User: The target is a DUF86 domain-containing protein.

Target sequence: MSERGDVPALKDIVEAINRVQRYIGTMGLSEFLENTEKQDAVARNLGVIGEAVKKISPEFRRKHSEIEWTQMAGFRDKIVHDYYGVNLKILWDVILEKLPGLKDQVTTLLDEAAD

Starting nanobody, numbered sequentially along the chain: EVQLVESGGGLVQPGGSLRLSCAASGFTFDDFWMSWVRQAPGKGLEWIGRILTTGSTKYNPSLKSLVTISRDNSKNTLYLQMNSLRAEDTATYYCARLRGVQTTDPLLNAEYWGQGTTVTVSS

In silico complex, binder last:
């Protein structure tokens, strides 16, 4: 199945999500806003997600259109184009809320490809 | 010393309304997502909903028309408004502070819990 050719990109997505979640750990929003090192690390991994989505075949993405591929690819651009804490607060709520569901969706696709 | 203290429970007649409060201390309330969870006697935990730092809410679909979650960050207080109460809404109601790392199981996202406040719906 062509799904096996997309597996490396799917794995990159899951790993990058895991890294973002690990970097956030137990910190609250104010601590994140004061930690430019963590902000940079999160932004880098959102970029990794975006690049991985672009490597997934268009046919595979159309087959699994329930996944917000375009939104996922745009996560890093949201950070880069926005300055100061207001935009990071919105990013905190929107992106971090969506990551667990996206990870579950992509993990399901990986499990199906292994079958 | 994270503390969450629920109040406003009590006996209410079917069809009635209640507003529960949760007073938060020991952390920067504004920074955290919060949720309400309930447990009916002899039953498991049931997620009610959660509220983000921006005030955005999401609810258990089976309860969505009956409840409203709000927060007042200036008072470090979380609220649960319940309307049209029924006997099956009898439960202990807990507020929870959600962990930063989230899962798709909303009950697993709760990191710190209050002691609960009991609501009894009975004629």
């Amino acid at each position: 199945m062509s799904e096996r050719g997309d597996v490396p990109a799917l794995k990159d997505i899951v790993e990058a999500i895991n890294r973002v979640q690990r970097y956030i750990g137990t910190m609250g929003l104010s601590e994140f806003l004061e930690n430019t090192e963590k902000q940079d690390a999160v932004a880098r991994n959102l970029g990794v997600i975006g690049e991985a989505v672009k490597k997934i075949s268009p046919e595979f993405r159309r087959k699994h259109s329930e996944i917000e591929w375009t939104q996922m690819a745009g996560f890093r651009d949201k950070i880069v184009h926005d300055y100061y804490g207001v935009n990071l607060k919105i990013l905190w709520d929107v992106i971090l809320e969506k990551l667990p569901g996206l990870k579950d969706q992509v993990t399901t696709l990986l499990d199906e490809a292994a079958d | 010393e994270v503390q969450l203290v629920e109040s406003g429970g009590g006996l209410v007649q079917p069809g009635g309304s209640l507003r529960l409060s949760c007073a938060a201390s020991g952390f920067t309330f504004d920074d955290f997502w919060m949720s309400w969870v309930r447990q009916a006697p002899g039953k498991g935990l049931e997620w009610i909903g959660r509220i983000l730092t921006t005030g955005s809410t999401k609810y258990n679909p089976s309860l969505k028309s009956l409840v409203t979650i709000s927060r007042d960050n200036s008072k470090n207080t979380l609220y649960l408004q319940m309307n049209s109460l029924r006997a099956e809404d009898t439960a202990t109601y807990y507020c929870a502070r959600l962990r930063g790392v989230q899962t798709t199981d909303p009950l697993l996202n709760a990191e710190y819990w209050g002691q609960g406040t009991t609501v009894t719906v009975s004629s």

Reply: All structures and binding effects here are computed rather than measured, so they may be mistaken.

User: The first candidate combines D31G and V101I. Binder D31 lies against target G28, L29 and S30 and hydrogen-bonds to S30, while binder V101 touches target Q21 and G25. How does the pair alter the interaction?

Reply: The predicted interaction is greatly diminished, and no reliable pose emerges. Glycine cannot make the aspartate's side-chain hydrogen bonds, a plausible cause, but either mutation could be responsible.

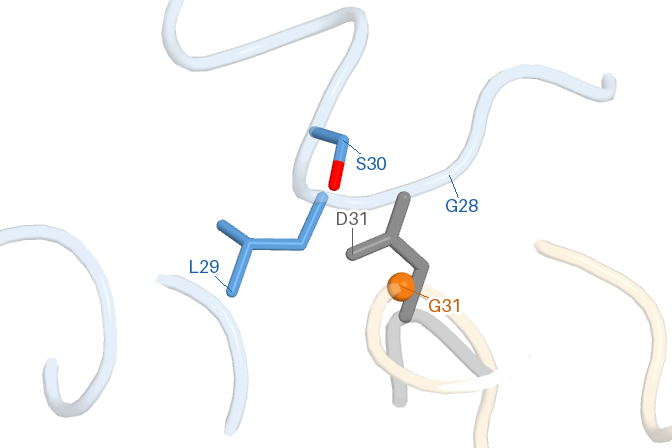
Binder D31G beside target G28, L29 and S30, with the old side chain gray, the new one orange and target residues blue. Throughout, dashed lines are the polar contacts of just the one model drawn; the description keeps to bonds found in a majority of the models.

User: Does D31L alone, replacing that same partner of target S30, compromise binding relative to the parent sequence?

Reply: Yes, predicted binding suffers badly, with no dependable pose. Leucine is close to aspartate in size but nonpolar, which suggests that filling the space is not enough.

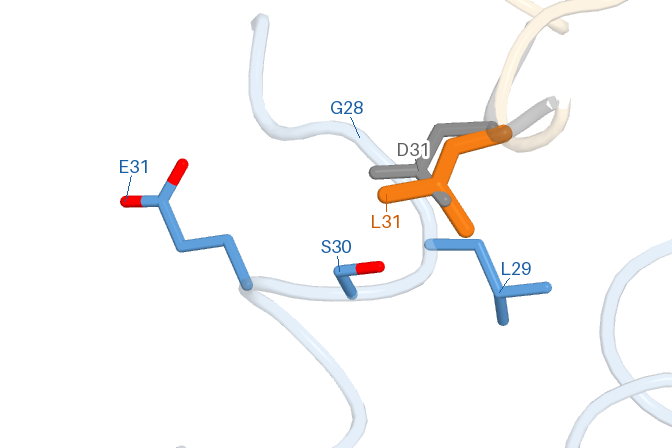
Binder D31L, laid onto the parent's pose, near target G28, L29, S30 and E31.

User: Next is D31S with T104N. Binder D31 bonds to target S30, and binder T104 touches target P100 and hydrogen-bonds to target D104. Is this candidate a poorer binder?

Reply: Yes, it is predicted to be far poorer, and its placement is uncertain. Serine may lack the reach or charge of aspartate, though T104N could also contribute.

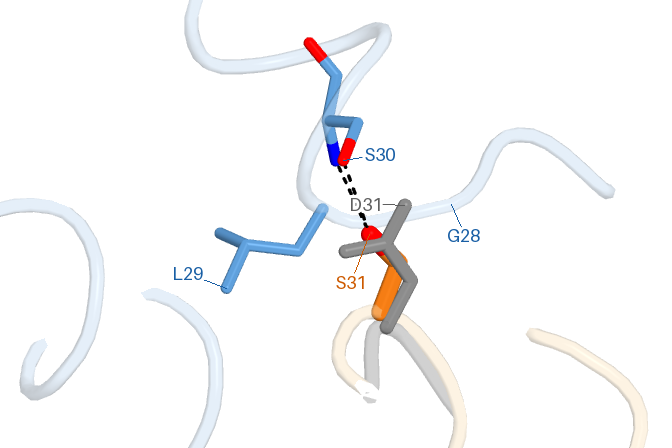
Binder D31S with target G28, L29 and S30.

User: Binder W33 touches target D93 and E97 and hydrogen-bonds to D93, while binder K58 grazes E97. Claim: a candidate with W33F and K58R binds about as well as the parent sequence. True or false?

Reply: False; it is predicted to bind better, and both mutations carry forward. F33 rests on target D93 and L96, and R58 forms a salt bridge with E97, despite the like charge of target K98 nearby. Binder T53 and T54 gain contacts, while D31, F32 and T104 each lose one. The smaller ring may let CDR2 settle against the helix, or the salt bridge may drive the gain; the two are not separated.

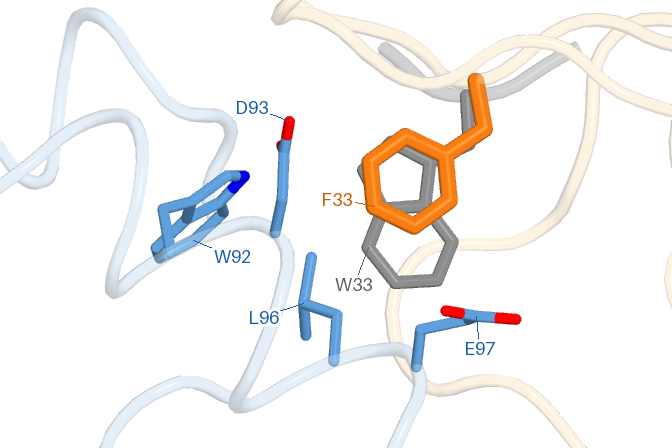
Binder W33F among target W92, D93, L96 and E97.

User: In this parent, binder V101 in CDR3 touches target P100. State how V101P alters the interaction.

Reply: The modelled interaction is sharply diminished. There is no trustworthy pose to explain why, though proline may restrict this version of the loop unfavorably.

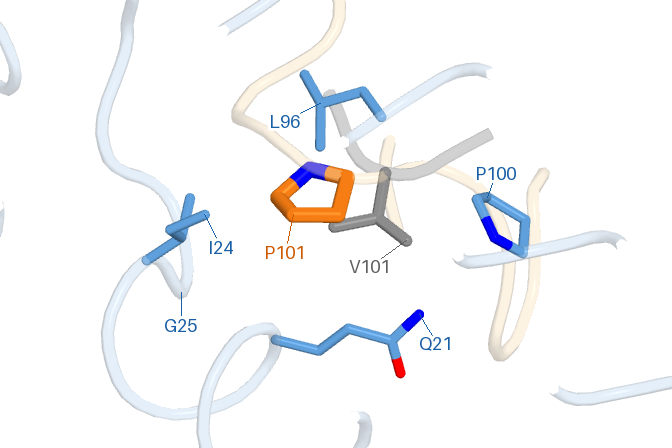
Binder V101P with target Q21, I24, G25, L96 and P100.

User: Binder G100 only brushes target L96. Does G100P compromise binding?

Reply: No, it is a large predicted improvement and joins the parent sequence. The proline sits against target T26, binder V101 reaches target I24, and binder D31 and F32 regain target G28. Binder Q102 gives up contacts with target L96 and E97. Replacing flexible glycine probably holds CDR3 in a shape that suits the target loop around T26.

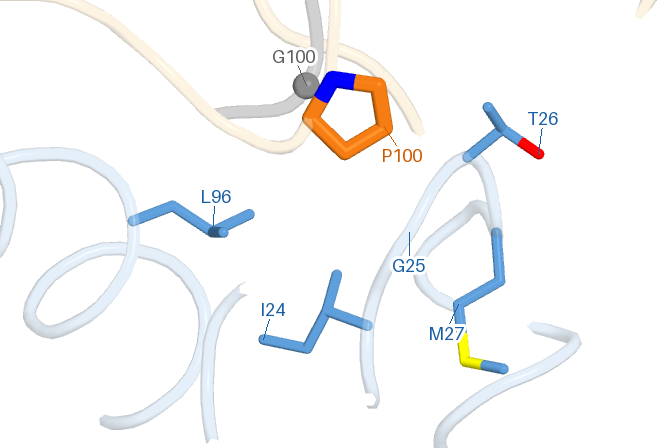
Binder G100P with target I24, G25, T26, M27 and L96.

User: Binder T54 touches target K89, I90 and D93, hydrogen-bonding to D93, and binder P100 touches target T26. Is a candidate with T54K and P100D a poorer binder?

Reply: Yes, much poorer by prediction, with no reliable pose. Lysine removes a hydroxyl and brings positive charge near target K89, while aspartate gives up proline's rigidity. Either might account for the loss.

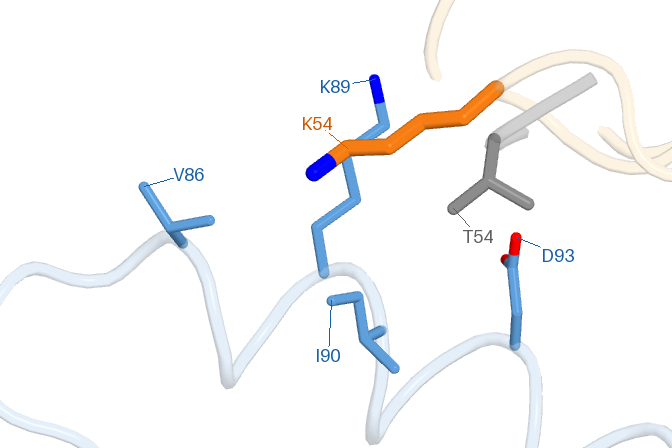
Binder T54K, laid onto the parent's pose, near target V86, K89, I90 and D93.

User: Binder G55 in CDR2 has no lasting contact with the target. Claim: the G55D candidate and the parent sequence bind about equally. True or false?

Reply: False; the candidate is predicted to bind better, so G55D is kept. D55 makes no lasting contact either. Elsewhere, binder D31 gains a backbone hydrogen bond with target L29, and binder R58 and P100 settle against target E97 and L96, respectively. The effect seems indirect, perhaps through the shape of CDR2.

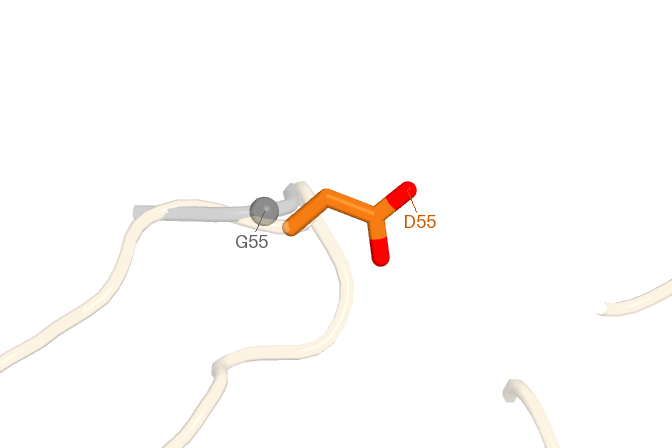
Binder G55D, with no target residue near enough to draw.

User: Binder D30 has no stable target contact, and binder V101 now touches target Q21, I24 and G25. How does D30E with V101P alter the interaction?

Reply: It leaves the predicted interaction essentially unaltered, and the parent sequence stays. E30 also finds no steady partner, while P101 lies on target L96. Binder F32, L52 and P100 pick up target M27, E97 and I24, respectively, which may offset the valine's lost contacts.

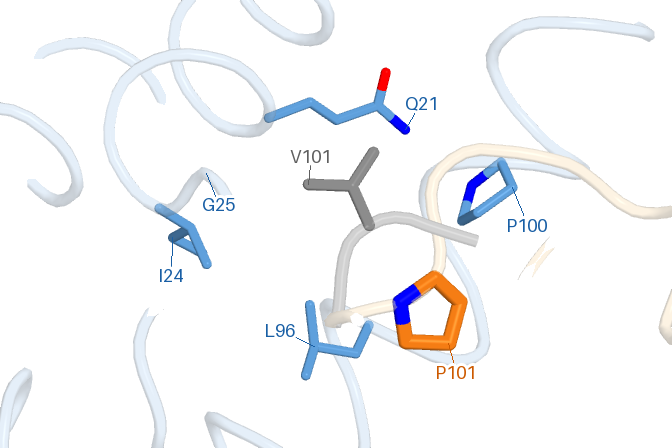
Binder V101P near target Q21, I24, G25, L96 and P100.

User: Binder T53 touches target L29, hydrogen-bonds through its backbone to target K89 and D93, and bonds to D93 through its hydroxyl. Does T53I compromise binding?

Reply: Yes, predicted binding is weaker. I53 leans on target K89 and W92 but keeps only the backbone bond to D93, and binder D31 loses its backbone bond to L29. Nonpolar bulk apparently does not repay the lost hydrogen bonds.

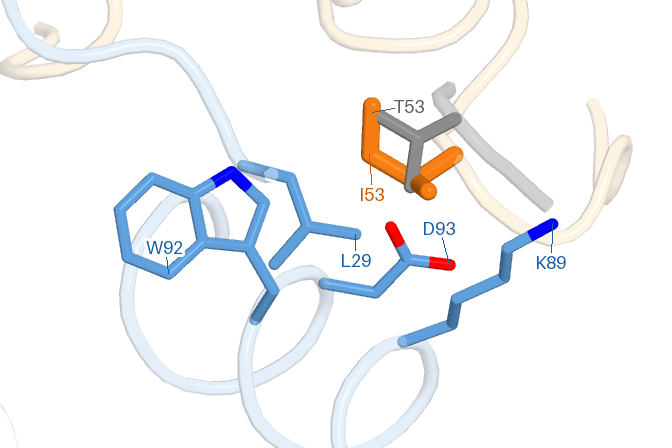
Binder T53I among target L29, K89, W92 and D93.

User: Binder D31 now hydrogen-bonds to both target L29 and S30 and touches G28. Is the D31E candidate a poorer binder?

Reply: Yes, it is expected to be far poorer. Glutamate keeps the bonds to S30 but loses the G28 contact and the L29 backbone bond, and binder T53 comes off L29. The charge is unchanged, so the extra length probably spoils the fit.

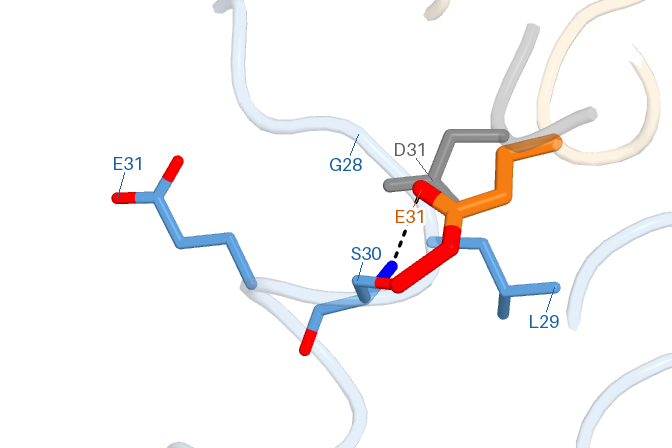
Binder D31E beside target G28, L29, S30 and E31.

User: Binder D31 holds target G28 to S30, and binder T54 meets target K89, I90 and D93. Claim: D31G with T54V binds about as well as the parent sequence. True or false?

Reply: False; computed binding is far worse. G31 only skims target L29 and W92. V54 keeps K89 and the backbone bond to D93 but loses I90 and the hydroxyl's bond, and binder T53 loses its bond to K89. Both mutations remove polar anchors, so the cost may be shared.

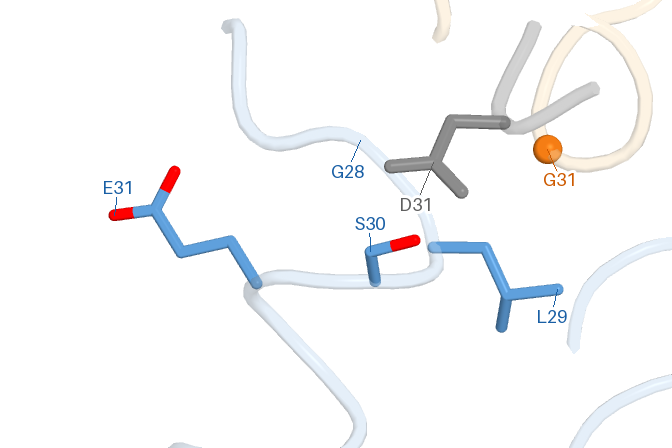
Binder D31G beside target G28, L29, S30 and E31.

User: Binder F33 rests on target D93 and L96. State how F33Y alters the interaction.

Reply: The predicted interaction is diminished. Y33 keeps both contacts and adds a hydrogen bond to D93, but binder T53 loses its backbone bond to that residue, and binder T54 and P100 lose target I90 and L96, respectively. The added hydroxyl may disturb the existing arrangement around D93.

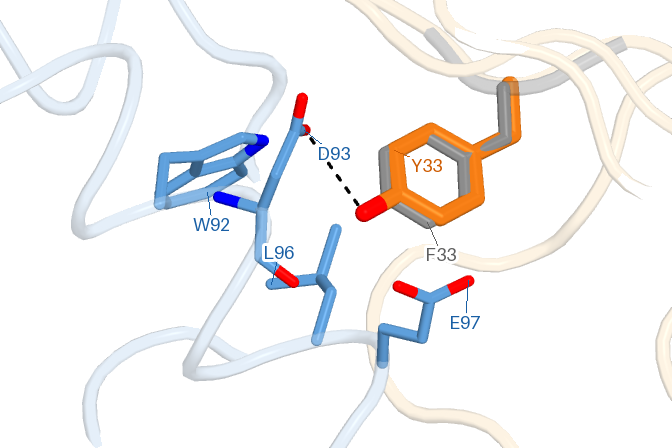
Binder F33Y among target W92, D93, L96 and E97.

User: Binder F32 lies against target G28. Does F32A compromise binding?

Reply: Yes, severely in the prediction, which yields no convincing pose. Target glycine leaves backbone exposed for a ring to cover, and alanine is probably too small to do so. The ring may also support CDR1.

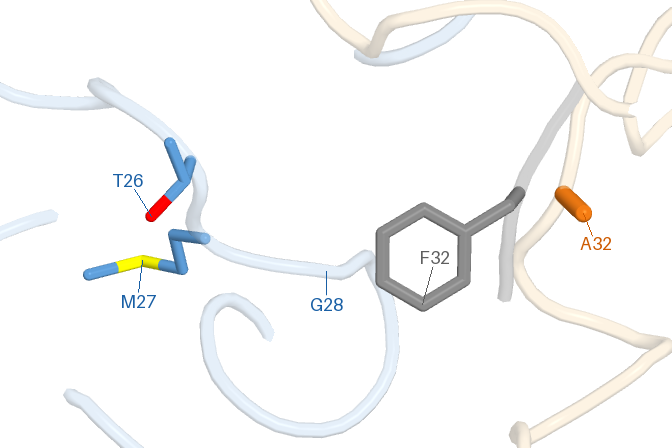
Binder F32A near target T26, M27 and G28.

User: Binder V101 still touches target Q21, I24 and G25. Is V101P alone, in the current parent sequence, a poorer binder?

Reply: No, it is predicted to be about equivalent, and it is not adopted. P101 meets target L96, binder P100 gains target I24 and G25, and the backbone of binder Q102 bonds to target Q21. The same mutation fares far worse before G100P and G55D, so its effect appears to depend on the surrounding sequence.

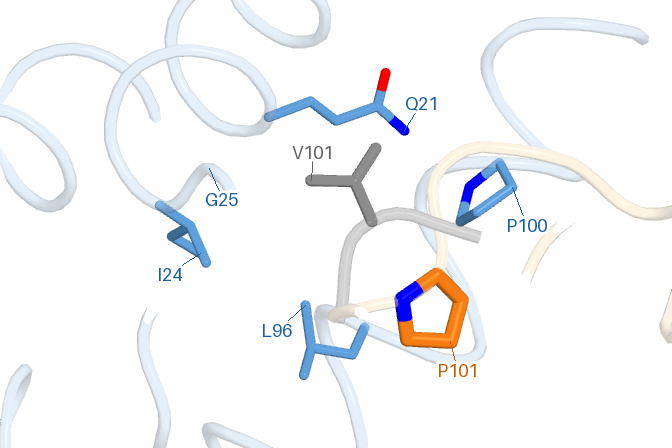
Binder V101P alongside target Q21, I24, G25, L96 and P100.

User: Binder L52 touches target D93, and binder P100 touches target T26 and L96. Claim: L52W with P100G binds about as well as the parent sequence. True or false?

Reply: False; it is predicted to bind far worse, with no settled pose. Undoing the favorable proline is a likely cause, and tryptophan may also crowd the helix around D93, but neither is isolated here.

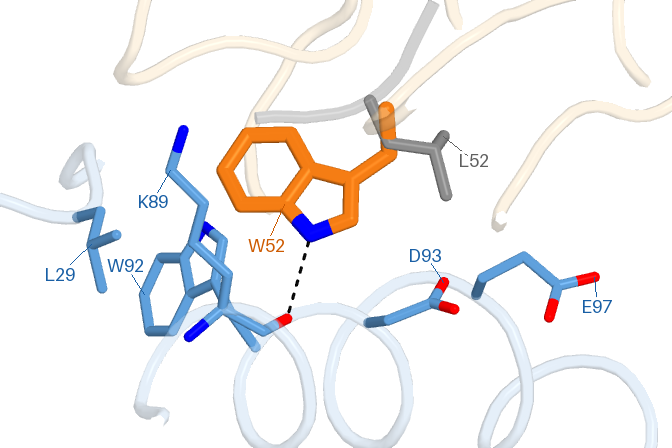
Binder L52W with target L29, K89, W92, D93 and E97.

User: Binder Q102 makes only glancing contact with target Q21, L96 and P100. How does Q102L alter the interaction?

Reply: The modelled interaction is about unaltered, so the parent sequence stays. L102 merely brushes target L96, E97 and P100, and binder V101 loses target G25. Neither side chain at 102 seems engaged enough to matter.

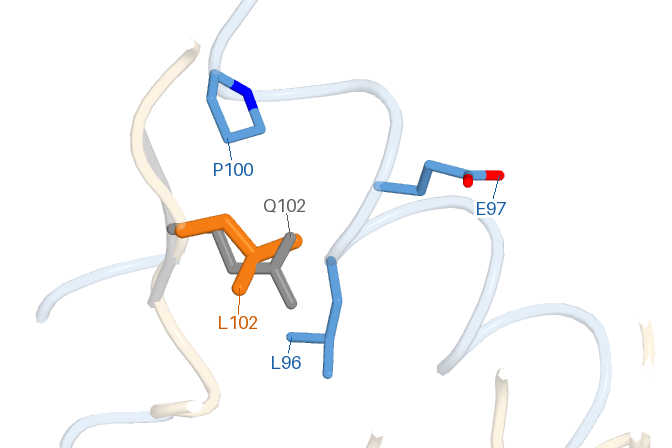
Binder Q102L near target L96, E97 and P100.

User: Does F32Y, at the binder ring covering target G28, compromise binding?

Reply: No, it roughly matches the parent sequence in predicted binding and is not carried forward. Y32 covers G28 too. Taken with F32A, this suggests that the ring matters and the hydroxyl is merely tolerated.

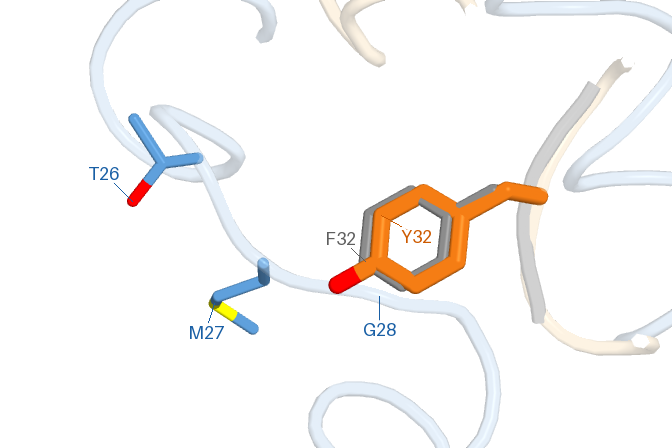
Binder F32Y near target T26, M27 and G28.

User: Which design is best overall, and what does this target want from a binder?

Reply: The best carries W33F, G55D, K58R and G100P. It is predicted to bind far better than the start, with a confidently modelled interface.

Final sequence: EVQLVESGGGLVQPGGSLRLSCAASGFTFDDFFMSWVRQAPGKGLEWIGRILTTDSTRYNPSLKSLVTISRDNSKNTLYLQMNSLRAEDTATYYCARLRPVQTTDPLLNAEYWGQGTTVTVSS

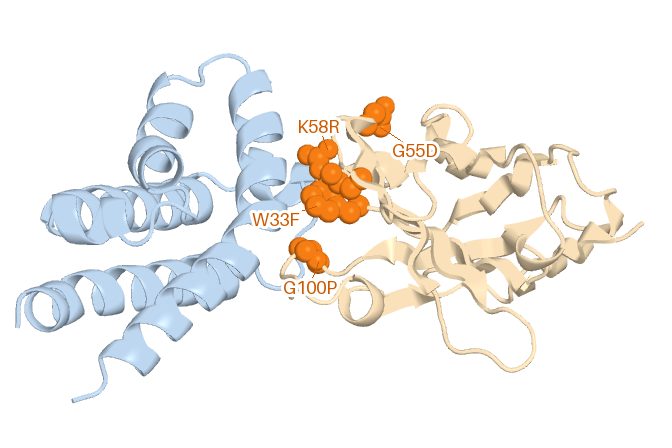
The final complex, with the target pale blue, the binder pale orange and side chains that differ from the start as orange spheres.

In CDR1, the predictions favor aspartate at binder 31 against target G28 to S30, an aromatic ring at 32, and phenylalanine at 33 over target D93 and L96. In CDR2, they favor small hydroxyl-bearing threonines at 53 and 54 around target D93, with aspartate at 55 apparently helping indirectly. In CDR3, they favor proline at binder 100 against target T26 and L96. The best model also pairs binder R50 and R58 with target E97, binder L52 with target D93, and binder T104 with target D104, though none of these is tested alone.

Binder 101 accepts valine or proline in the final background, and 102 accepts glutamine or leucine. The predictions argue against replacing binder D31, even with glutamate, shrinking F32, adding a hydroxyl to F33, trading the CDR2 threonines' hydroxyls for nonpolar groups, or giving up the proline at 100.